Mutating an antibody Fv against SsrA-binding protein

Target, SsrA-binding protein from Mesoplasma florum: MGEHVIALNKKAKFNYEILETWEAGIELYGPEIKSIRNHEANIAEAFILIRKKEAFLINANIKKYDYANFVKGIDPLRTRKLLLHKKEINKILKRVMLEKLTIVPLRLYLKGNYAKLEIGLGRGKKIHDKRETIKKRDIERKEMRKYKY

Starting Fv: VH: QVQLVQSGAEVKKPGASVKVSCKASGYTISEYIISWVRQAPGQGIEWMGWIYDDVEVENYAQKVQGRVTMTTDRSTSTAYMDLRSLRSDDTAVYYCARMNAYFPNVSYPNDRNVVWGQGTTVTVSS VL: DVVMTQSPLSLPVTLGQPASISCRSSQSLRHPLGIDLLNWFQQRPGQSPRRLIYKVSNRASGVPDRFSGSGSGTDFTLKISRVEAEDVGFYYCMQSSESSYTFGGGTKVEIK

Predicted complex (target, then binder):
């Protein structure tokens, strides 16, 4: 894939087991794509909301593009519509509602002249399960050190 | 203003079917989850399932899976619960409810209030 | 299915005194986004149920502030600070943390 990654949701795989992914378009204003090309975007605190069969990216930070002399800028945190097929939105909704899954943003990237968002359908990791995984790795490391020559 | 009005009491024999209706007024039925519960005489509340017409998804309790079908008719603003192969332990008051579950990725207009139908008594006896 | 266990099953109370109902789930009710999905319902004699509390501690519209909910994870409590005559009836907890909902067995509140 001829993709240029701009921003990652680094904690997504820590918090979720990602089961399925989709590529979404993003409705942007012209200045916003310029900020994205400059790597001036952050999706770490962003989330996805579905309303009336439309998907939205909430709380994604796309920095104001101040190259042009605009008196009023675009809100960096404005809600942005995600461009997905209705079949994709319906599948996401069904799995969220039936399987208790969560749809999360994973990465923001450029594909040619267009900004795209990879979104993932994930199962939340329980606090107990995460602690056991970390504890198990730590135990294995300590045992290997003892055993080493 | 928002109301759910259910069909009248039914007496059935084992092996028959019953179809309970739940007419909604004061809102658009397809935009909300409709849940169905039942309450046997002297017993607690048992969830049977829900339907969300807007996404064409249904979810049924395992105890009644395979015997129940939940549907809606948008033109008459009516939800239906069809329970087949009736047994004596299906004797209960059946309720429909507008009961939205919380799904963090899904926006609903009002999570605070549940609207209940008046209940429909279904008696299954030989 | 998530099993919801209530105690006590019967709760005789004196008017004006506090009452407390316990609800325990067979697994955590925590949604991955940090919200516990536990509801409390009241059913007065001969009436349809009504929701008192959603998301553990949020009172539904029109519910008196003498009702409060608390707890997290698997252990939850409904409290009535001063029981009134109109509070007689059955109380149910319900989990909505799974796509299949389940109710507790109920607690009958009655005046001594």
């Amino acid at each position: 894939m001829g993709e240029h990654v701009i921003a990652l949701n680094k904690k997504a795989k820590f918090n979720y087991e990602i089961l399925e992914t989709w590529e979404a378009g993003i409705e942007l204003y012209g200045p916003e794509i310029k900020s994205i090309r400059n790597h001036e975007a952050n999706i770490a605190e962003a989330f996805i909301l579905i309303r009336k069969k439309e998907a939205f990216l909430i709380n994604a930070n796309i920095k104001k593009y101040d190259y042009a002399n605009f008196v009023k800028g675009i809100d960096p945190l404005r809600t942005r519509k995600l461009l997905l097929h209705k079949k994709e939105i319906n599948k996401i909704l069904k799995r969220v509602m039936l399987e208790k899954l969560t749809i999360v943003p994973l990465r923001l990237y450029l594909k040619g002249n267009y900004a795209k968002l990879e979104i993932g359908l994930g199962r939340g990791k329980k606090i107990h399960d995460k602690r056991e995984t970390i504890k198990k790795r730590d135990i294995e490391r300590k045992e290997m050190r003892k055993y080493k020559y | 203003q928002v109301q759910l009005v259910q069909s009248g009491a039914e007496v059935k024999k084992p092996g028959a079917s019953v179809k309970v209706s739940c007419k909604a007024s004061g809102y658009t039925i397809s935009e909300y989850i409709i849940s169905w519960v039942r309450q046997a005489p002297g017993q607690g509340i048992e969830w049977m399932g829900w339907i969300y017409d807007d996404v064409e998804v249904e979810n049924y309790a395992q105890k009644v899976q395979g015997r129940v079908t939940m549907t809606t008719d948008r033109s008459t603003s009516t939800a239906y619960m069809d329970l087949r192969s009736l047994r004596s332990d299906d004797t209960a008051v059946y309720y429909c409810a507008r009961m939205n579950a919380y799904f963090p990725n899904v926006s609903y207009p009002n999570d605070r209030n549940v609207v209940w139908g008046q209940g429909t008594t279904v008696t299954v006896s030989s | 299915d998530v099993v919801m266990t209530q105690s006590p099953l019967s709760l005789p109370v004196t008017l004006g005194q506090p009452a407390s109902i316990s609800c325990r789930s067979s697994q955590s009710l925590r949604h991955p986004l940090g919200i516990d999905l536990l509801n409390w319902f009241q059913q007065r004699p001969g009436q349809s149920p009504r929701r008192l509390i959603y998301k553990v501690s949020n009172r539904a519209s029109g519910v008196p502030d003498r009702f409060s909910g608390s707890g997290s994870g698997t252990d939850f409590t409904l409290k009535i600070s001063r029981v009134e005559a109109e509070d007689v009836g059955f109380y149910y907890c319900m989990q909505s943390s799974e796509s299949s909902y389940t109710f507790g067995g109920g607690t009958k509140v009655e005046i001594k």

The site combined a helical stretch of the target (Leu93, Met97, Leu98) with strand residues around Ile48 to Arg51, Thr102 and Ile103. CDR-H2 lay mainly against the helix, while CDR-H3 reached both helix and strands. Numbering is sequential along each chain, and residues without a VH or VL label belong to the target.

All structures and binding changes here were computed by a model that scores predicted interfaces, and none was measured. Each design was compared with the reference, the best sequence up to that point.

The first design changed VH Asp54 to Glu, Glu56 to Ile, Asn105 to His and Ser107 to Phe. The old residues, respectively, bonded to Lys53, grazed Lys94, hydrogen-bonded to the backbone of Ile48, Ile50 and Ile103, and lay against Leu49 and Arg51. Predicted binding was about unchanged, so the reference stayed. VH His105 kept those hydrogen bonds and VH Phe107 reached Met144 and Tyr147, but the extra contact brought no net benefit.

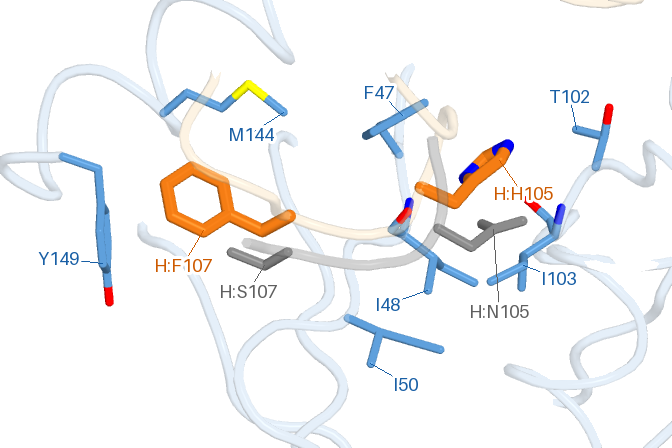
VH Asn105 to His and Ser107 to Phe near Ile48, Ile50, Ile103 and Met144, with old side chains gray, new ones orange and target residues blue. Throughout, dashed lines are the polar contacts of just the one model drawn; the text counts only contacts that most of the models share.

Next came VH Ser107 to Ala alone. Besides touching Leu49 and Arg51, the serine paired backbone to backbone with Ile50. The mutation was predicted to boost binding and was kept. Alanine preserved these contacts and added Met144, while VH Tyr102 gained a hydrogen bond to Glu140. A methyl probably suited this partly nonpolar spot better than a hydroxyl with no target partner.

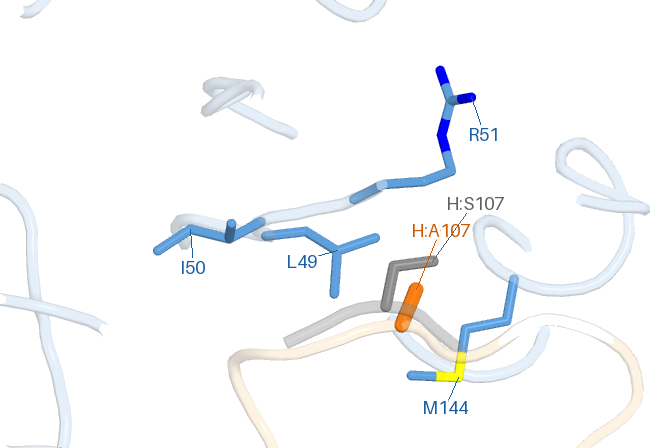
VH Ser107 to Ala beside Leu49, Ile50, Arg51 and Met144.

VH Phe103 to Tyr, Pro109 to Glu and Asp111 to Tyr went in together. The phenylalanine had rested on Met97 and the proline on Tyr149, while the aspartate had no steady contact. The set was expected to help and became the reference. VH Tyr103 hydrogen-bonded to the Val96 backbone, VH Glu109 formed a salt bridge with Arg51, and VH Tyr111 stayed clear of the target. Either polar interaction could have contributed, but neither was tested separately.

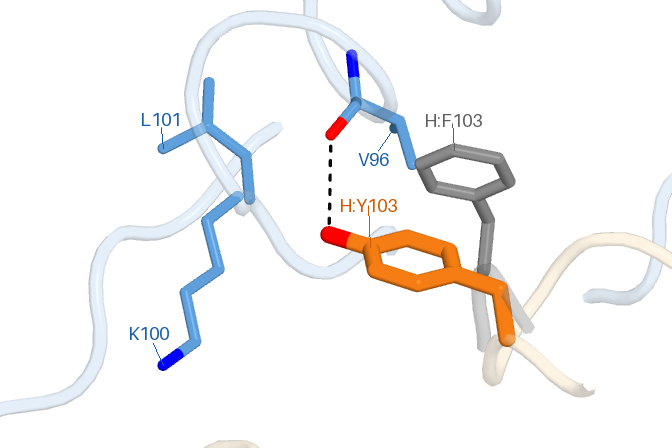
VH Phe103 to Tyr with Val96, Lys100 and Leu101.

VH Ile33 to Glu replaced a CDR-H1 side chain that sat against Met97. The model predicted a boost in binding, and the mutation was carried forward. Glutamate only brushed Met97, but VH Tyr103 moved onto that methionine, and VL Ser96 and Ser99 gained hydrogen bonds to Lys100 and Leu98. The benefit may therefore have come indirectly, from neighbors settling differently.

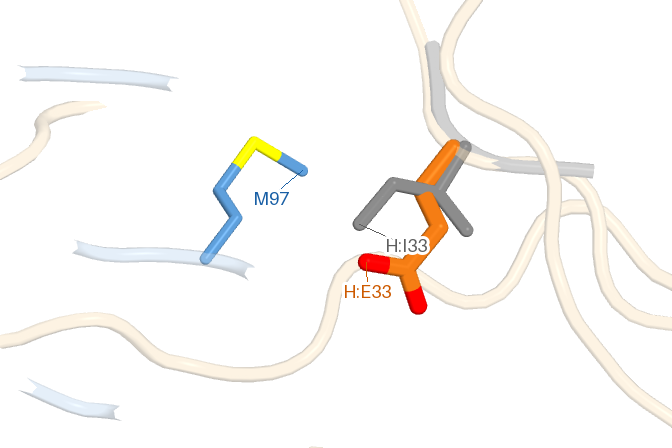
VH Ile33 to Glu next to Met97.

VL Ser28 to Asn altered a CDR-L1 position with no lasting target contact. It made little difference to predicted binding and was dropped. Asparagine found no partner either, as might be expected outside the contact surface.

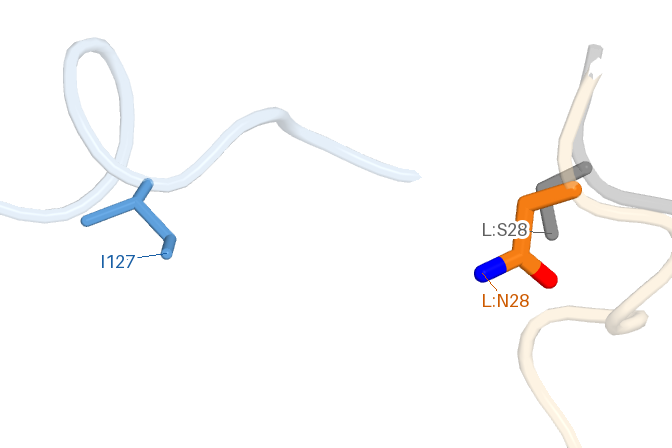
VL Ser28 to Asn, shown with Ile127.

In CDR-L2, VL Asn58 to Gly removed a side chain that just grazed Arg141. This was expected neither to help nor to hurt, and the reference stood. Glycine made no steady contact, suggesting that the glancing touch had mattered little.

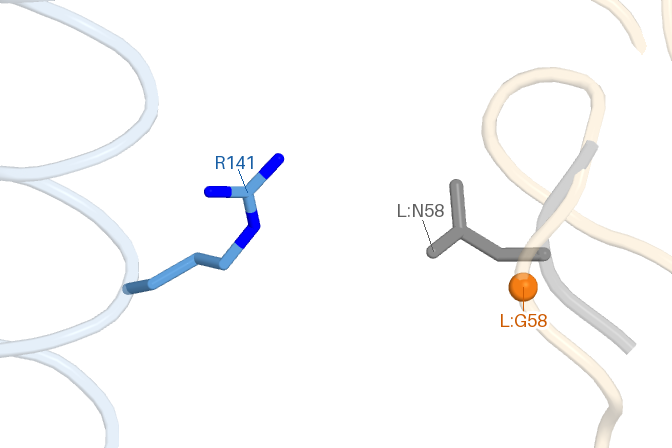
VL Asn58 to Gly near Arg141.

VH Tyr102 to Lys replaced a residue that both leaned on and hydrogen-bonded to Glu140. It was predicted to diminish binding and was discarded. Although lysine could in principle pair with glutamate, it only skimmed Val96 and Met97, and the pose shifted. The ring may have helped position CDR-H3 in a way a flexible, charged chain could not.

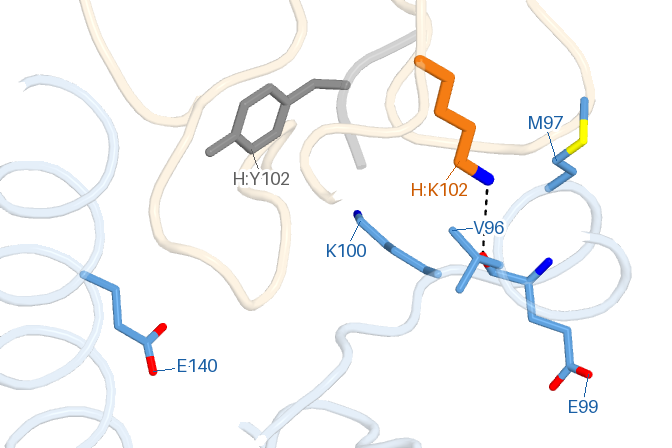
VH Tyr102 to Lys among Val96, Met97, Lys100 and Glu140.

Another design combined VL Pro32 to Gly, Ala60 to Ser, Ser96 to Asp and Ser97 to Ala. The proline had contacted Tyr16, Gly124 and His128, and the alanine nothing steadily. VL Ser96 bonded to Lys100 through the backbone, and VL Ser97 barely reached it. Together the mutations were expected to help, so all were kept. VL Gly32 made a backbone hydrogen bond to Tyr16, and VH Tyr102 gained one to Lys100. VL Asp96 retained its bond and may have complemented the lysine's charge, though no single mutation could be credited.

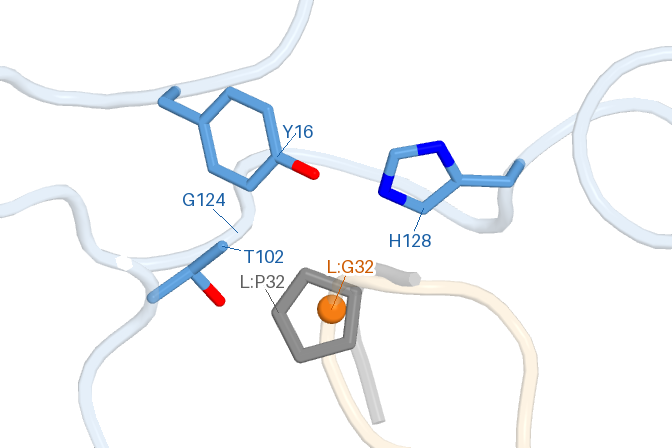
VL Pro32 to Gly with Tyr16, Gly124 and His128.

Then came VH Trp50 to Phe, VH Asp54 to Leu and VL Ser99 to Phe. The tryptophan had covered Met97 and Leu98, the aspartate formed a salt bridge with Lys53, and the serine hydrogen-bonded to the Leu98 backbone. Predicted binding diminished sharply, and the set was rejected. VL Phe99 lay against Met97 and Leu98, but both polar interactions were gone and VH Phe50 no longer reached Leu98. The added nonpolar contact apparently could not cover those losses.

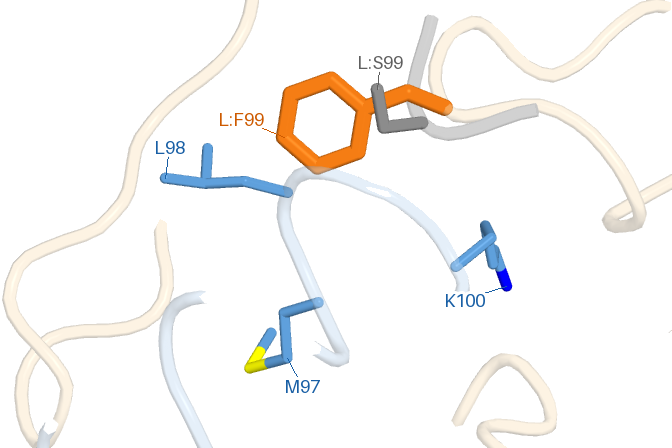
VL Ser99 to Phe beside Met97, Leu98 and Lys100.

VL Ala97 to Trp put a large ring where alanine had scarcely touched Lys100. Predicted binding held about steady, and alanine was retained. Tryptophan hardly touched Lys100 either, so its bulk probably pointed away from the target.

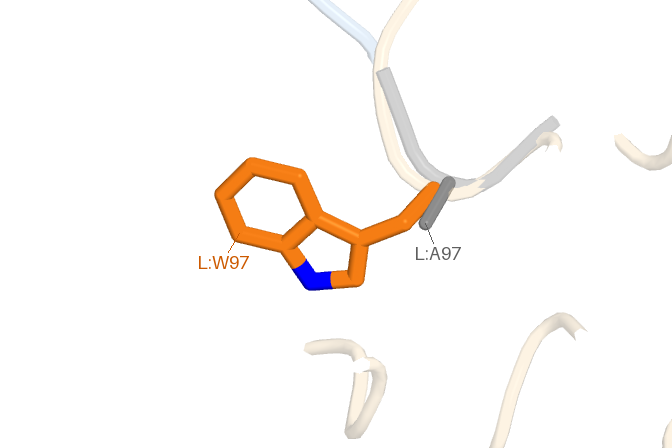
VL Ala97 to Trp, with no target residue close enough to be drawn.

The next design carried VH Val55 to Gln, Tyr103 to Trp, Asn105 to Leu and Ala107 to Ile. The valine had contacted Asn90, Leu93 and Lys94, and the tyrosine Val96, Met97 and Lys100. The asparagine and alanine held the bonds to the target's strands. This combination was expected to hurt badly and was set aside. The pose shifted, VH Leu105 lost the hydrogen bonds to Ile48, Ile50 and Ile103, and VH Ile107 came away from the target. Leucine's side chain cannot hydrogen-bond, so broken strand pairing was a plausible cause, although the other mutations may have shared the blame.

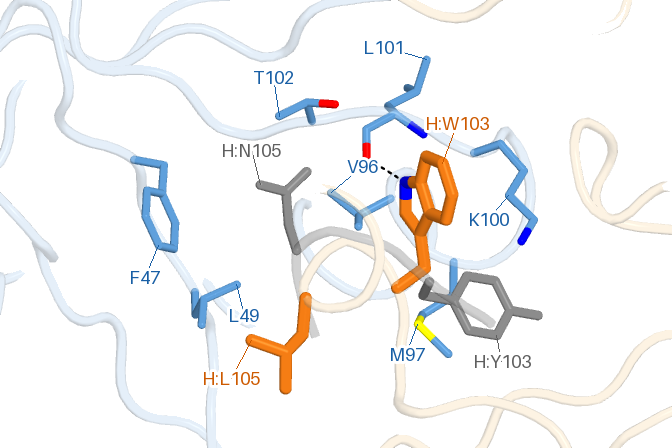
VH Tyr103 to Trp and Asn105 to Leu around Phe47, Leu49, Val96 and Leu101.

VH Val106 to Gln changed a side chain that nestled against Leu93. It was predicted to diminish binding, so valine stayed. Glutamine made only glancing contact with Leu49, Ile50, Leu93 and Met97. A longer polar side chain was probably a poor match for this hydrophobic patch.

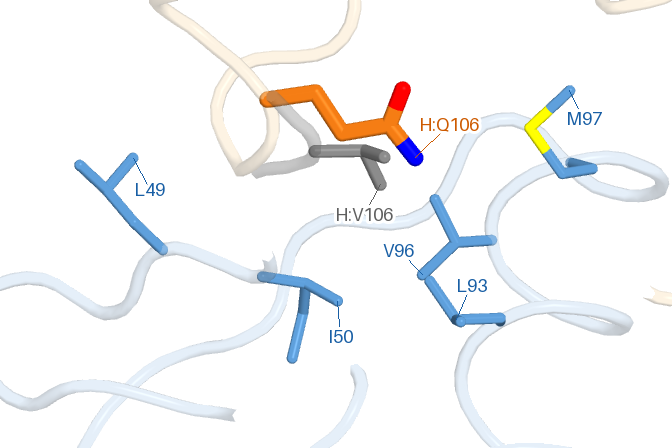
VH Val106 to Gln among Leu49, Ile50, Leu93 and Met97.

In CDR-L1, VL Arg30 to Leu, His31 to Asn, Gly32 to Pro and Leu37 to Ala were tried together. The arginine had no steady contact, the histidine touched Thr102 and bonded to the Lys100 backbone, the glycine bonded to Tyr16, and the leucine grazed Lys100. This set was predicted to boost binding and became the reference. The restored proline lay against Tyr16 and Gly124, while the other new residues made no steady contact. VH Pro104 gained Lys100 and Leu101, perhaps because smaller VL side chains made room. Since sets removing and restoring VL Pro32 both scored better, its own contribution remained unclear.

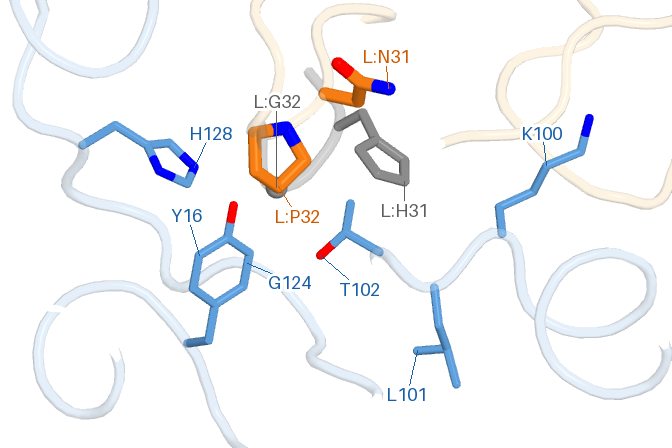
VL Gly32 to Pro and His31 to Asn near Tyr16, Lys100, Thr102 and Gly124.

A further design made VH Asp54 to Tyr, VH Asn110 to Gln, VL Pro32 to Arg and VL Asp96 to Leu. The old residues, respectively, paired with Lys53, touched Tyr149, rested on Tyr16 and Gly124, and bonded to Lys100. It was expected to hurt substantially and was not kept. VH Tyr54 and VL Arg32 found new hydrogen bonds, but the Lys53 salt bridge vanished and VH Pro104 left Lys100 and Leu101. Removing two acids and adding an arginine may also have been unfavorable against this lysine-rich surface.

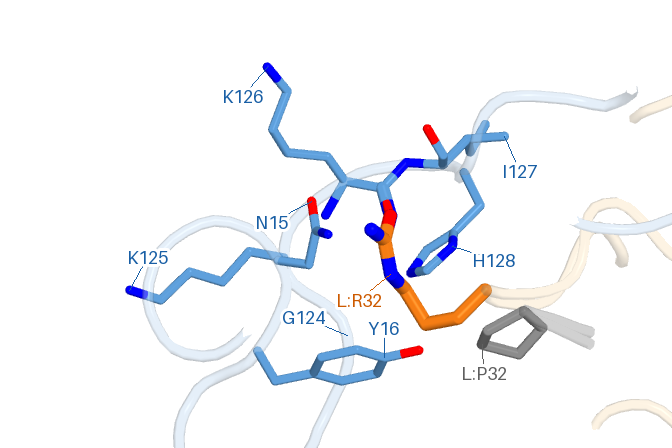
VL Pro32 to Arg with Tyr16, Gly124, Lys126 and Ile127.

The best design overall was thus the one that restored VL Pro32, and it was predicted to bind far better than the start, with a confidently modelled interface. It carried VH Glu33, Tyr103, Ala107, Glu109 and Tyr111, and VL Leu30, Asn31, Ala37, Ser60, Asp96 and Ala97.

Final Fv: VH: QVQLVQSGAEVKKPGASVKVSCKASGYTISEYEISWVRQAPGQGIEWMGWIYDDVEVENYAQKVQGRVTMTTDRSTSTAYMDLRSLRSDDTAVYYCARMNAYYPNVAYENYRNVVWGQGTTVTVSS VL: DVVMTQSPLSLPVTLGQPASISCRSSQSLLNPLGIDALNWFQQRPGQSPRRLIYKVSNRSSGVPDRFSGSGSGTDFTLKISRVEAEDVGFYYCMQDAESSYTFGGGTKVEIK

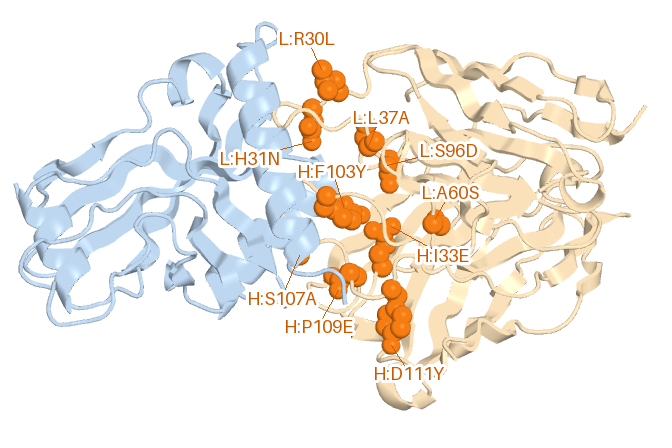
The final complex, with the target pale blue, the Fv pale orange and side chains that differ from the start as orange spheres.

For this target, the predictions favored a CDR-H3 paired with the strand backbone, with a hydrogen-bonding side chain at VH 105, a compact hydrophobic one at VH 106 against Leu93, and alanine at VH 107. They preferred tyrosine to lysine at VH 102, and glutamate to isoleucine at VH 33. The best design surrounded Met97 with aromatics at VH 50, 52 and 103, placed acids near lysines at VH 54 and VL 96, and bonded VL Ser99 to the Leu98 backbone.

The predictions argued against glutamine at VH 106 and, less certainly because the mutations came in groups, against trading the polar partners of Lys53, the Leu98 backbone or the strands for hydrophobic bulk. The peripheral mutations at VL 28 and 58, and tryptophan at VL 97, offered no predicted gain.